Side-chain requirements of a nanobody interface on an NTF2 family protein

A binder at this site has to cover exposed hydrophobic side chains while accommodating the charges around them. The target, a nuclear transport factor 2 family protein from Actinomycetes, presents a loop tryptophan and a nearby methionine among several acidic residues and an arginine. Burying the nonpolar groups is generally favorable, whereas burying a charge without a partner is costly.

Target sequence: MTPTEPTVRALVDAINAGDRDGFVARLAEDVTMSDDGSDHDPNEWIDREIFGSNGRMAVLSETDGGRGLVARFRNDAWGEMRTRWHFTVEDGKVRHFETGQA

Starting nanobody (VHH) sequence: QVQLQESGGGLVQAGGSLRLSCAASGSSFSTYIMGWYRQAPGKEREFVAAINPRSDTKYADSVKGRFTISRDNAKNTVYLQMNSLKPEDTAVYYCAVKKGLYSPPDYWGQGTQVTVSS

Modelled complex:
């Protein structure tokens, strides 16, 4: 499905296009993120898990006006995973995102 | 089919260390996501650690900082180094092959007993 929130939709589209610059353009300069409750550097994490490992995402459902997702995510490192995502969107930019097991 | 053989279990005193090994046979080990699980008496089998082909790792919160998973692709072997052992770590430890980080394992070993005495 296509996310209702426009910023999140742009991020999902960027993932599936392999478009790192398009993804980063939607992030605040001081963006933070966590994965399974552990903080990571967002630029290092997206390169390791998405753009450097052929990450792809199929959105299964959404909550919180399209800011929360359940998605089938796959990459070359960890295979296919059912994942939960949440994006804190301010002024059309993501200030924080988190992901992990759904 | 993949065959998995654990070794290295035993009796150890609290505060001690133990290294488990799991040899995989019959297929391409280097492409597997490998995991360790454990089952204490009367409890459900629980996730301990996983390692992917890049050697990235994930750990259960209860073992972070004490346990280290590693792999040797030349020997088709995955290891679990267990330090600062506690009586609560007493369990049968199982090696496993996984399709994805959060999926149930496809294949299990027979298990090796780890007993931590106080």

All structures and binding outcomes described here are computed predictions, not experimental measurements. Numbering is sequential along each chain and follows no antibody scheme. Each variant is built on and compared with the baseline, the best design up to that point, and every mutation is in the binder.

In the starting model, binder residues Ile33 (CDR1), Asn52, Asp56 and Lys58 (CDR2) and Leu101 (CDR3) surround the target's Trp78. The binder's Arg54 and Lys58 form salt bridges with target carboxylates, and its Tyr102 reaches the target's C-terminal strand.

Variant 1 combines p.Arg54Tyr in CDR2 with p.Lys99Asp in CDR3 and is far inferior by the score. In the baseline, Arg54 forms a salt bridge with the target's Glu49 and a hydrogen bond to the backbone of its Arg48, while Lys99 only grazes target residues 78 to 80. The variant cannot be placed reliably on the target. Removing positive charge and adding negative charge may suit this acidic surface poorly.

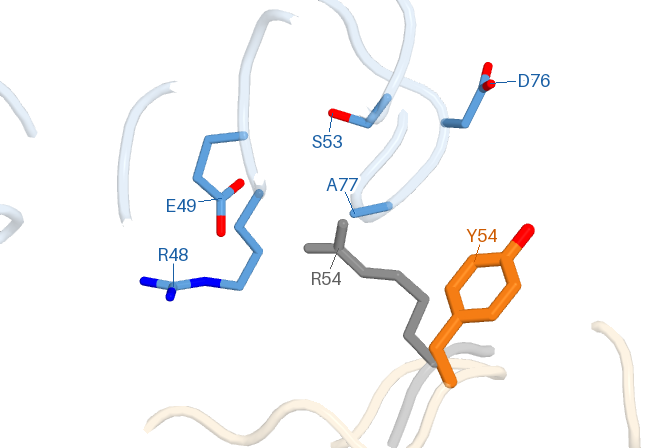
The p.Arg54Tyr site, with the old side chain in gray, the new one in orange and target residues, including Arg48, Glu49 and Ala77, in blue. Throughout, dashed lines are the polar contacts of just the one model drawn; the text counts only contacts that most of the models share.

Variant 2, carrying p.Asp56Ile and p.Gly100His, also scores far below the baseline. Asp56 rests against the target's Trp78 and lies near the like charge of its Glu49, while the binder's Gly100, in CDR3, makes marginal contact with target Trp78 and Glu80. Isoleucine would remove the repulsion, yet no dependable complex emerges. Histidine may be too bulky at position 100, although its effect is not isolated.

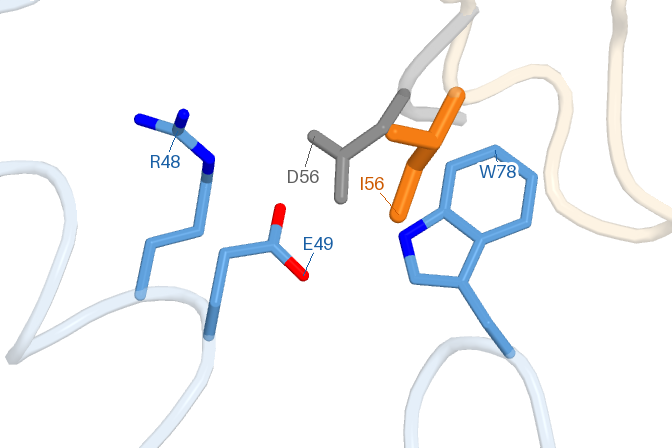
The p.Asp56Ile site with target Arg48, Glu49 and Trp78.

With p.Arg54Glu and p.Lys58Arg, variant 3 is inferior by a wide margin. Glutamate replaces the partner of the target's Glu49 with a like charge. Arginine keeps the charge with which Lys58 pairs with target Asp35 and Asp36, but changes its size and geometry. The binding mode becomes uncertain, and either change could be responsible.

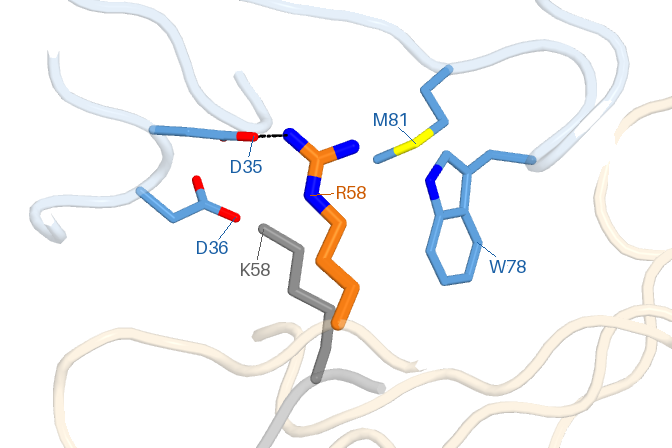
The p.Lys58Arg site with target Asp35, Asp36, Trp78 and Met81.

Variant 4 pairs p.Ile33Val with p.Tyr102Lys, and its score falls sharply. Valine shortens a side chain that leans on the target's Trp78. Lysine removes a ring that contacts target Asp36, Met81, Gly100 and Gln101, along with the hydroxyl that bonds to Asp36. No reliable arrangement results, suggesting that a positive charge near the aspartate does not make up for the combined losses.

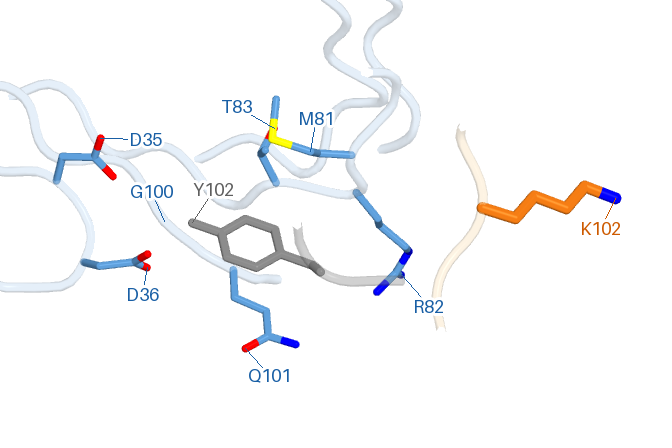
The p.Tyr102Lys variant laid onto the baseline pose, with target Asp36, Met81, Gly100 and Gln101.

The CDR2 mutations p.Ile51Leu and p.Arg54Lys make variant 5 far inferior. Ile51 has only a glancing contact with the target's Trp78, and lysine preserves the charge at position 54, yet the prediction does not settle on a complex. Lysine may not reproduce arginine's hydrogen bonding, or leucine may alter the loop's shape.

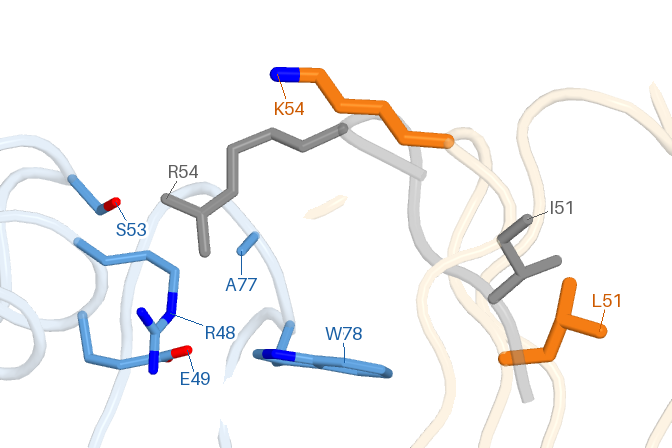
The p.Arg54Lys and p.Ile51Leu sites with target Arg48, Glu49, Ala77 and Trp78.

Variant 6 introduces p.Asn52Gly and p.Gly100Leu and ranks well beneath the baseline. Asn52, in CDR2, hydrogen-bonds to the backbone of the target's Ala77 and touches both that residue and Trp78. Glycine removes this side chain, while leucine adds bulk beside the same target loop. Either could explain the absence of a well-defined complex.

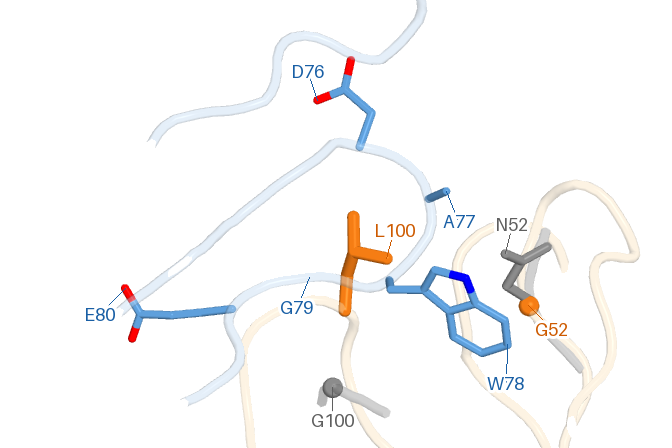
The p.Gly100Leu and p.Asn52Gly variant laid onto the baseline pose, with target Ala77, Trp78, Gly79 and Glu80.

The single mutation p.Tyr102Phe leaves variant 7 far inferior by the score. Phenylalanine retains the ring and lacks only the hydroxyl, yet the binder can no longer be positioned with confidence. This points to the tyrosine's hydrogen bonding, notably to the target's Asp36, as an important anchor.

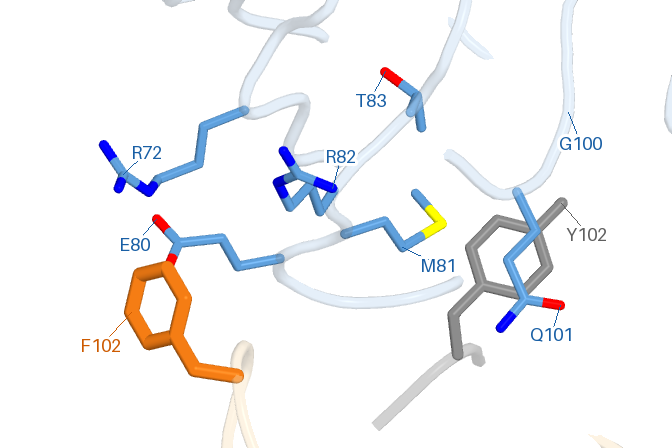
The p.Tyr102Phe variant laid onto the baseline pose, with target Met81, Thr83, Gly100 and Gln101.

Variant 8, with p.Arg54Asp and p.Asp56Ile, is again much inferior. Although isoleucine removes one carboxylate near the target's Glu49, aspartate introduces another where the salt-bridging arginine stood. No credible complex is obtained, and the two effects cannot be separated.

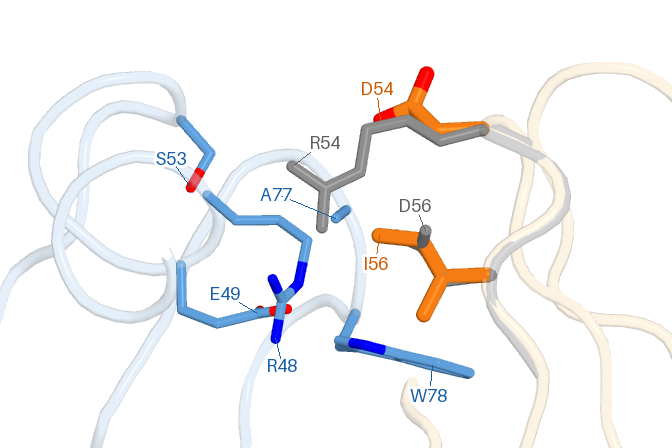
The p.Arg54Asp and p.Asp56Ile variant laid onto the baseline pose, with target Arg48, Glu49 and Trp78.

Variant 9 carries p.Gly100Ala alone and is superior by the score. Where glycine merely skims the target, alanine sits against its Gly79. A methyl group probably fills a small gap and may also stiffen CDR3. The earlier histidine and leucine variants are consistent with limited room here, though each had a second mutation. This variant becomes the baseline.

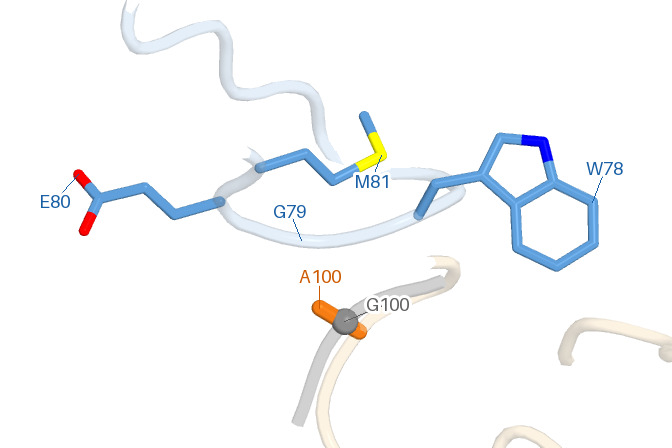
The p.Gly100Ala site with target Trp78, Gly79, Glu80 and Met81.

In variant 10, p.Asp56Thr gives a far inferior score. Threonine removes the like charge near the target's Glu49, but the complex is no longer predicted reliably. The baseline contacts do not explain this result, and Asp56 stays.

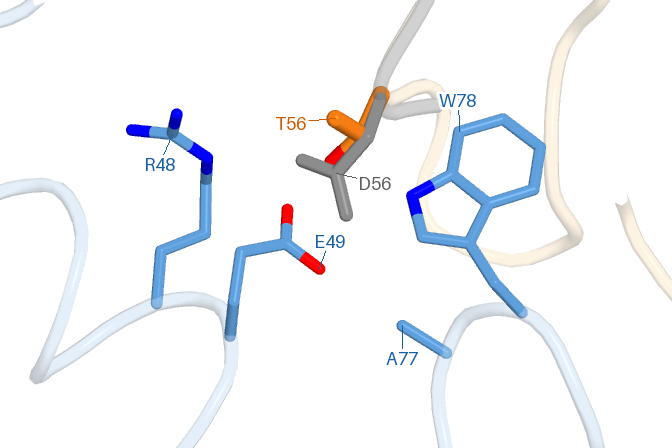
The p.Asp56Thr variant laid onto the baseline pose, with target Arg48, Glu49, Ala77 and Trp78.

Variant 11 combines p.Pro53Gly in CDR2 with p.Lys98Leu in CDR3 and is far superior. Pro53 brushes the target's Ala77, Lys98 has no persistent target contact, and neither replacement engages the target consistently. The binder's Ala100, however, gains a contact with target Glu80. The benefit is presumably indirect, through loop conformation, and cannot be assigned to either mutation. Both are carried forward.

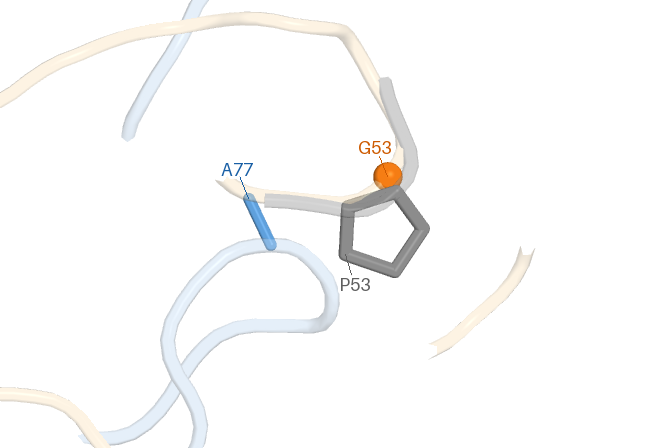
The p.Pro53Gly site with target Ala77.

Variant 12, bearing p.Tyr102Phe and p.Pro104Ala in CDR3, falls far short of the new baseline. Position 104 stays clear of the target. Phe102 still touches the target's Gln101, but loses tyrosine's hydrogen bonds and its contacts with target Asp36, Met81 and Gly100. A new salt bridge between binder Asp56 and target Arg48 does not compensate. The result agrees with variant 7, although the proline change may contribute.

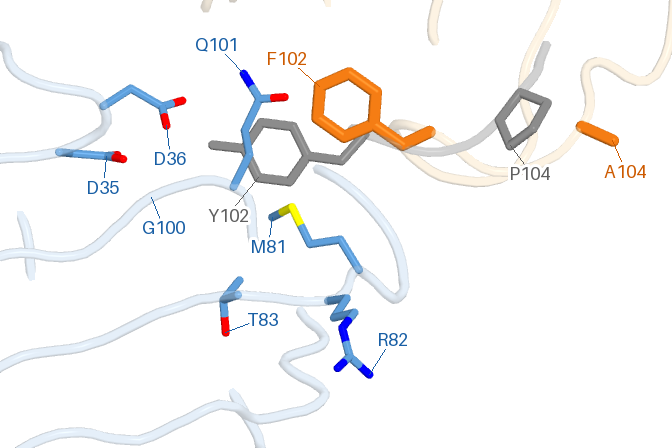
The p.Tyr102Phe and p.Pro104Ala variant, with target Asp36, Met81, Gly100 and Gln101.

For variant 13, p.Ile33Met and p.Leu101Ile produce a much inferior score. Both new residues keep their predecessors' contacts: Met33 meets the target's Trp78, while Ile101 bonds backbone to backbone with Trp78 and lies against it and target Met81. Binder Asp56 even gains a salt bridge with target Arg48 and a contact with Trp78. However, the binder's Tyr102 loses its hydrogen bond to target Asp36 and its contact with target Gly100, suggesting that the altered side-chain shapes displace this anchor.

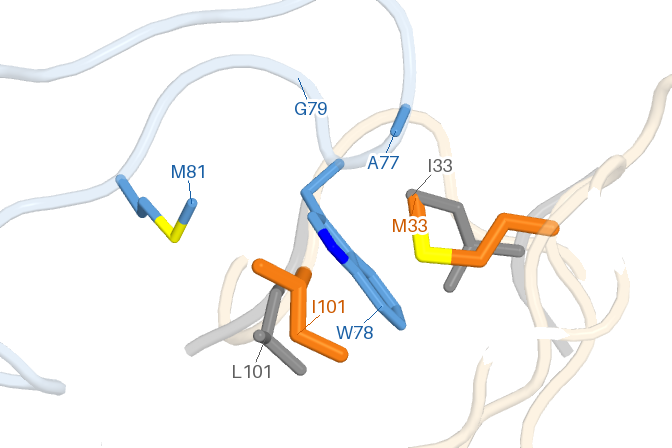
The p.Leu101Ile and p.Ile33Met sites with target Ala77, Trp78, Gly79 and Met81.

Variant 14 joins p.Ser28Asp in CDR1 with p.Asp56Thr and is superior by the score. Position 28 has no lasting target contact before or after. Thr56 removes the repulsion with the target's Glu49 and nestles against its Arg48 and Trp78. Meanwhile, the binder's Arg54 leaves the like-charged Arg48 and hydrogen-bonds to the backbone of target Gly52 instead. Because p.Asp56Thr alone was far inferior in variant 10, its effect appears to depend on the changes at positions 53 and 98, on Asp28, or on both. Both mutations enter the baseline.

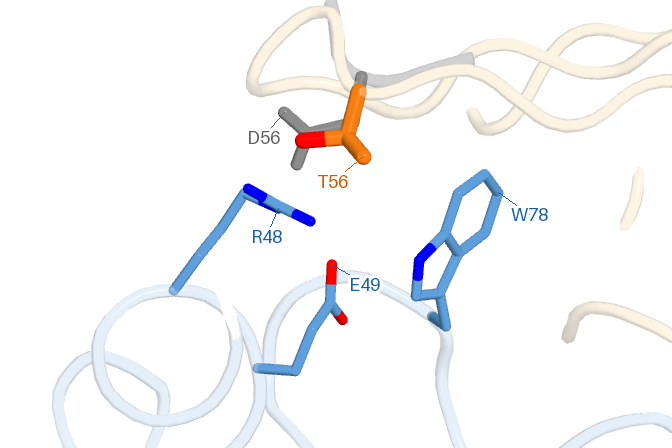
The p.Asp56Thr site with target Arg48, Glu49 and Trp78.

Variant 15 contains only p.Tyr102Leu and scores far lower. Leucine remains hydrophobic but offers neither a flat ring for the target's Met81 and C-terminal strand nor a hydroxyl for its Asp36. The placement of the binder becomes unreliable, consistent with a need for tyrosine's shape and polarity together.

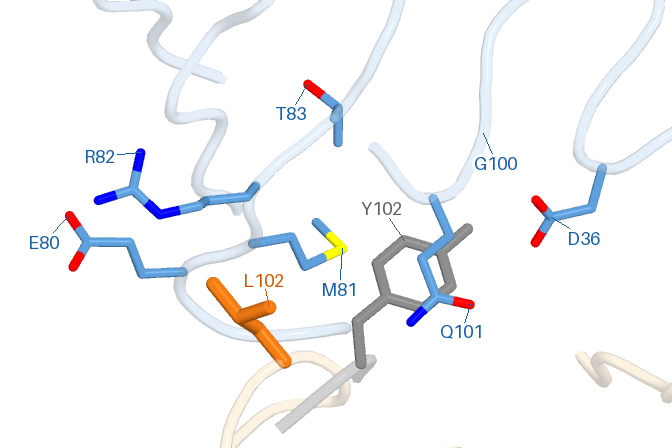
The p.Tyr102Leu variant laid onto the baseline pose, with target Asp36, Met81, Gly100 and Gln101.

With p.Arg54Ser, variant 16 is inferior, though less severely. Serine makes no sustained contact and appears too short to replace arginine's hydrogen bond to the backbone of the target's Gly52. This single change indicates that Arg54 contributes even in its new position.

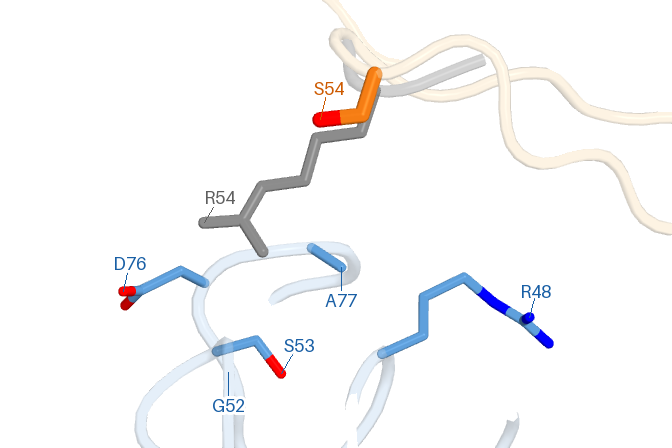
The p.Arg54Ser site with target Arg48, Gly52, Ser53 and Ala77.

Variant 17 introduces p.Asn52Tyr and p.Leu101Phe and is far inferior by the score. In the baseline, Asn52 fits against target Ala77 and Trp78, and Leu101 against target Trp78 and Met81. The variant yields no trustworthy complex, plausibly because one or both added rings crowd the tryptophan.

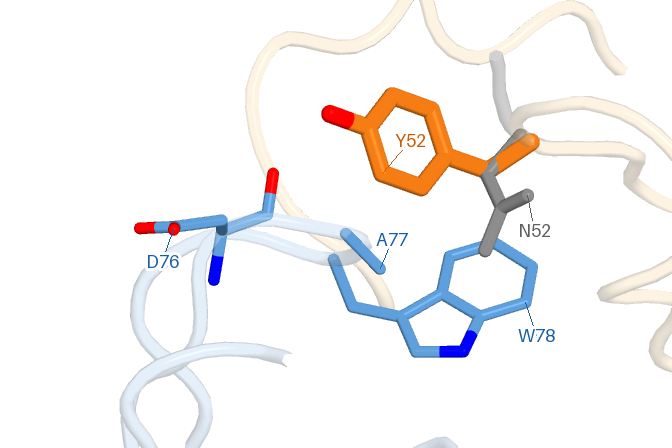
The p.Asn52Tyr variant laid onto the baseline pose, with target Asp76, Ala77 and Trp78.

The best design overall is variant 14, which carries p.Ser28Asp, p.Pro53Gly, p.Asp56Thr, p.Lys98Leu and p.Gly100Ala. It is far superior to the starting nanobody by the score, and its interface is predicted with confidence.

Final sequence: QVQLQESGGGLVQAGGSLRLSCAASGSDFSTYIMGWYRQAPGKEREFVAAINGRSTTKYADSVKGRFTISRDNAKNTVYLQMNSLKPEDTAVYYCAVLKALYSPPDYWGQGTQVTVSS

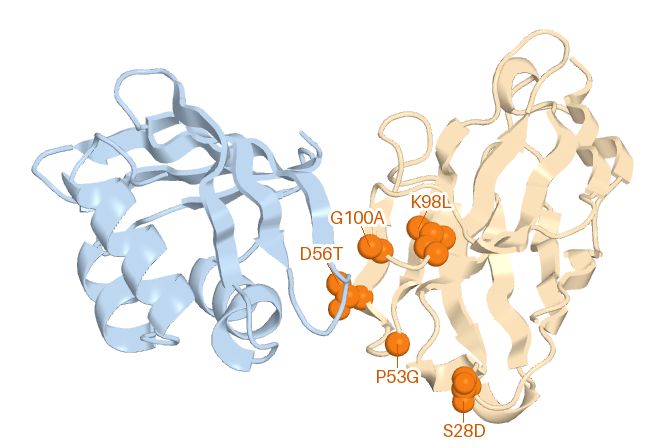
The whole final complex, with the target in pale blue, the binder in pale orange and side chains that differ from the start as orange spheres.

The predictions favor a binder that encloses the target's Trp78 with closely fitting, nonaromatic side chains. Ile33, Ala50, Asn52, Thr56, Lys58 and Leu101 fill this role, with Leu101 adding a backbone hydrogen bond and covering target Met81. Around this center, the favored binder has lysine at 58 for target Asp35 and Asp36, a long hydrogen-bond donor such as arginine at 54, and a small alanine at 100 against target Gly79 and Glu80. Framework Lys64 adds hydrogen bonds to target Ser38 and the Asp36 backbone. The clearest preference is for tyrosine at 102, whose ring and hydroxyl link target Asp36, Met81 and the C-terminal strand.

Threonine at 56 is favored only in the company of Gly53, Leu98 and Asp28, which make no steady target contact themselves. The predictions argue against replacing Tyr102 or shortening Arg54. On weaker evidence from paired mutations, they also disfavor acidic residues at 54, bulky residues at 100, and reshaping the side chains at 33, 52 and 101 around the target's tryptophan.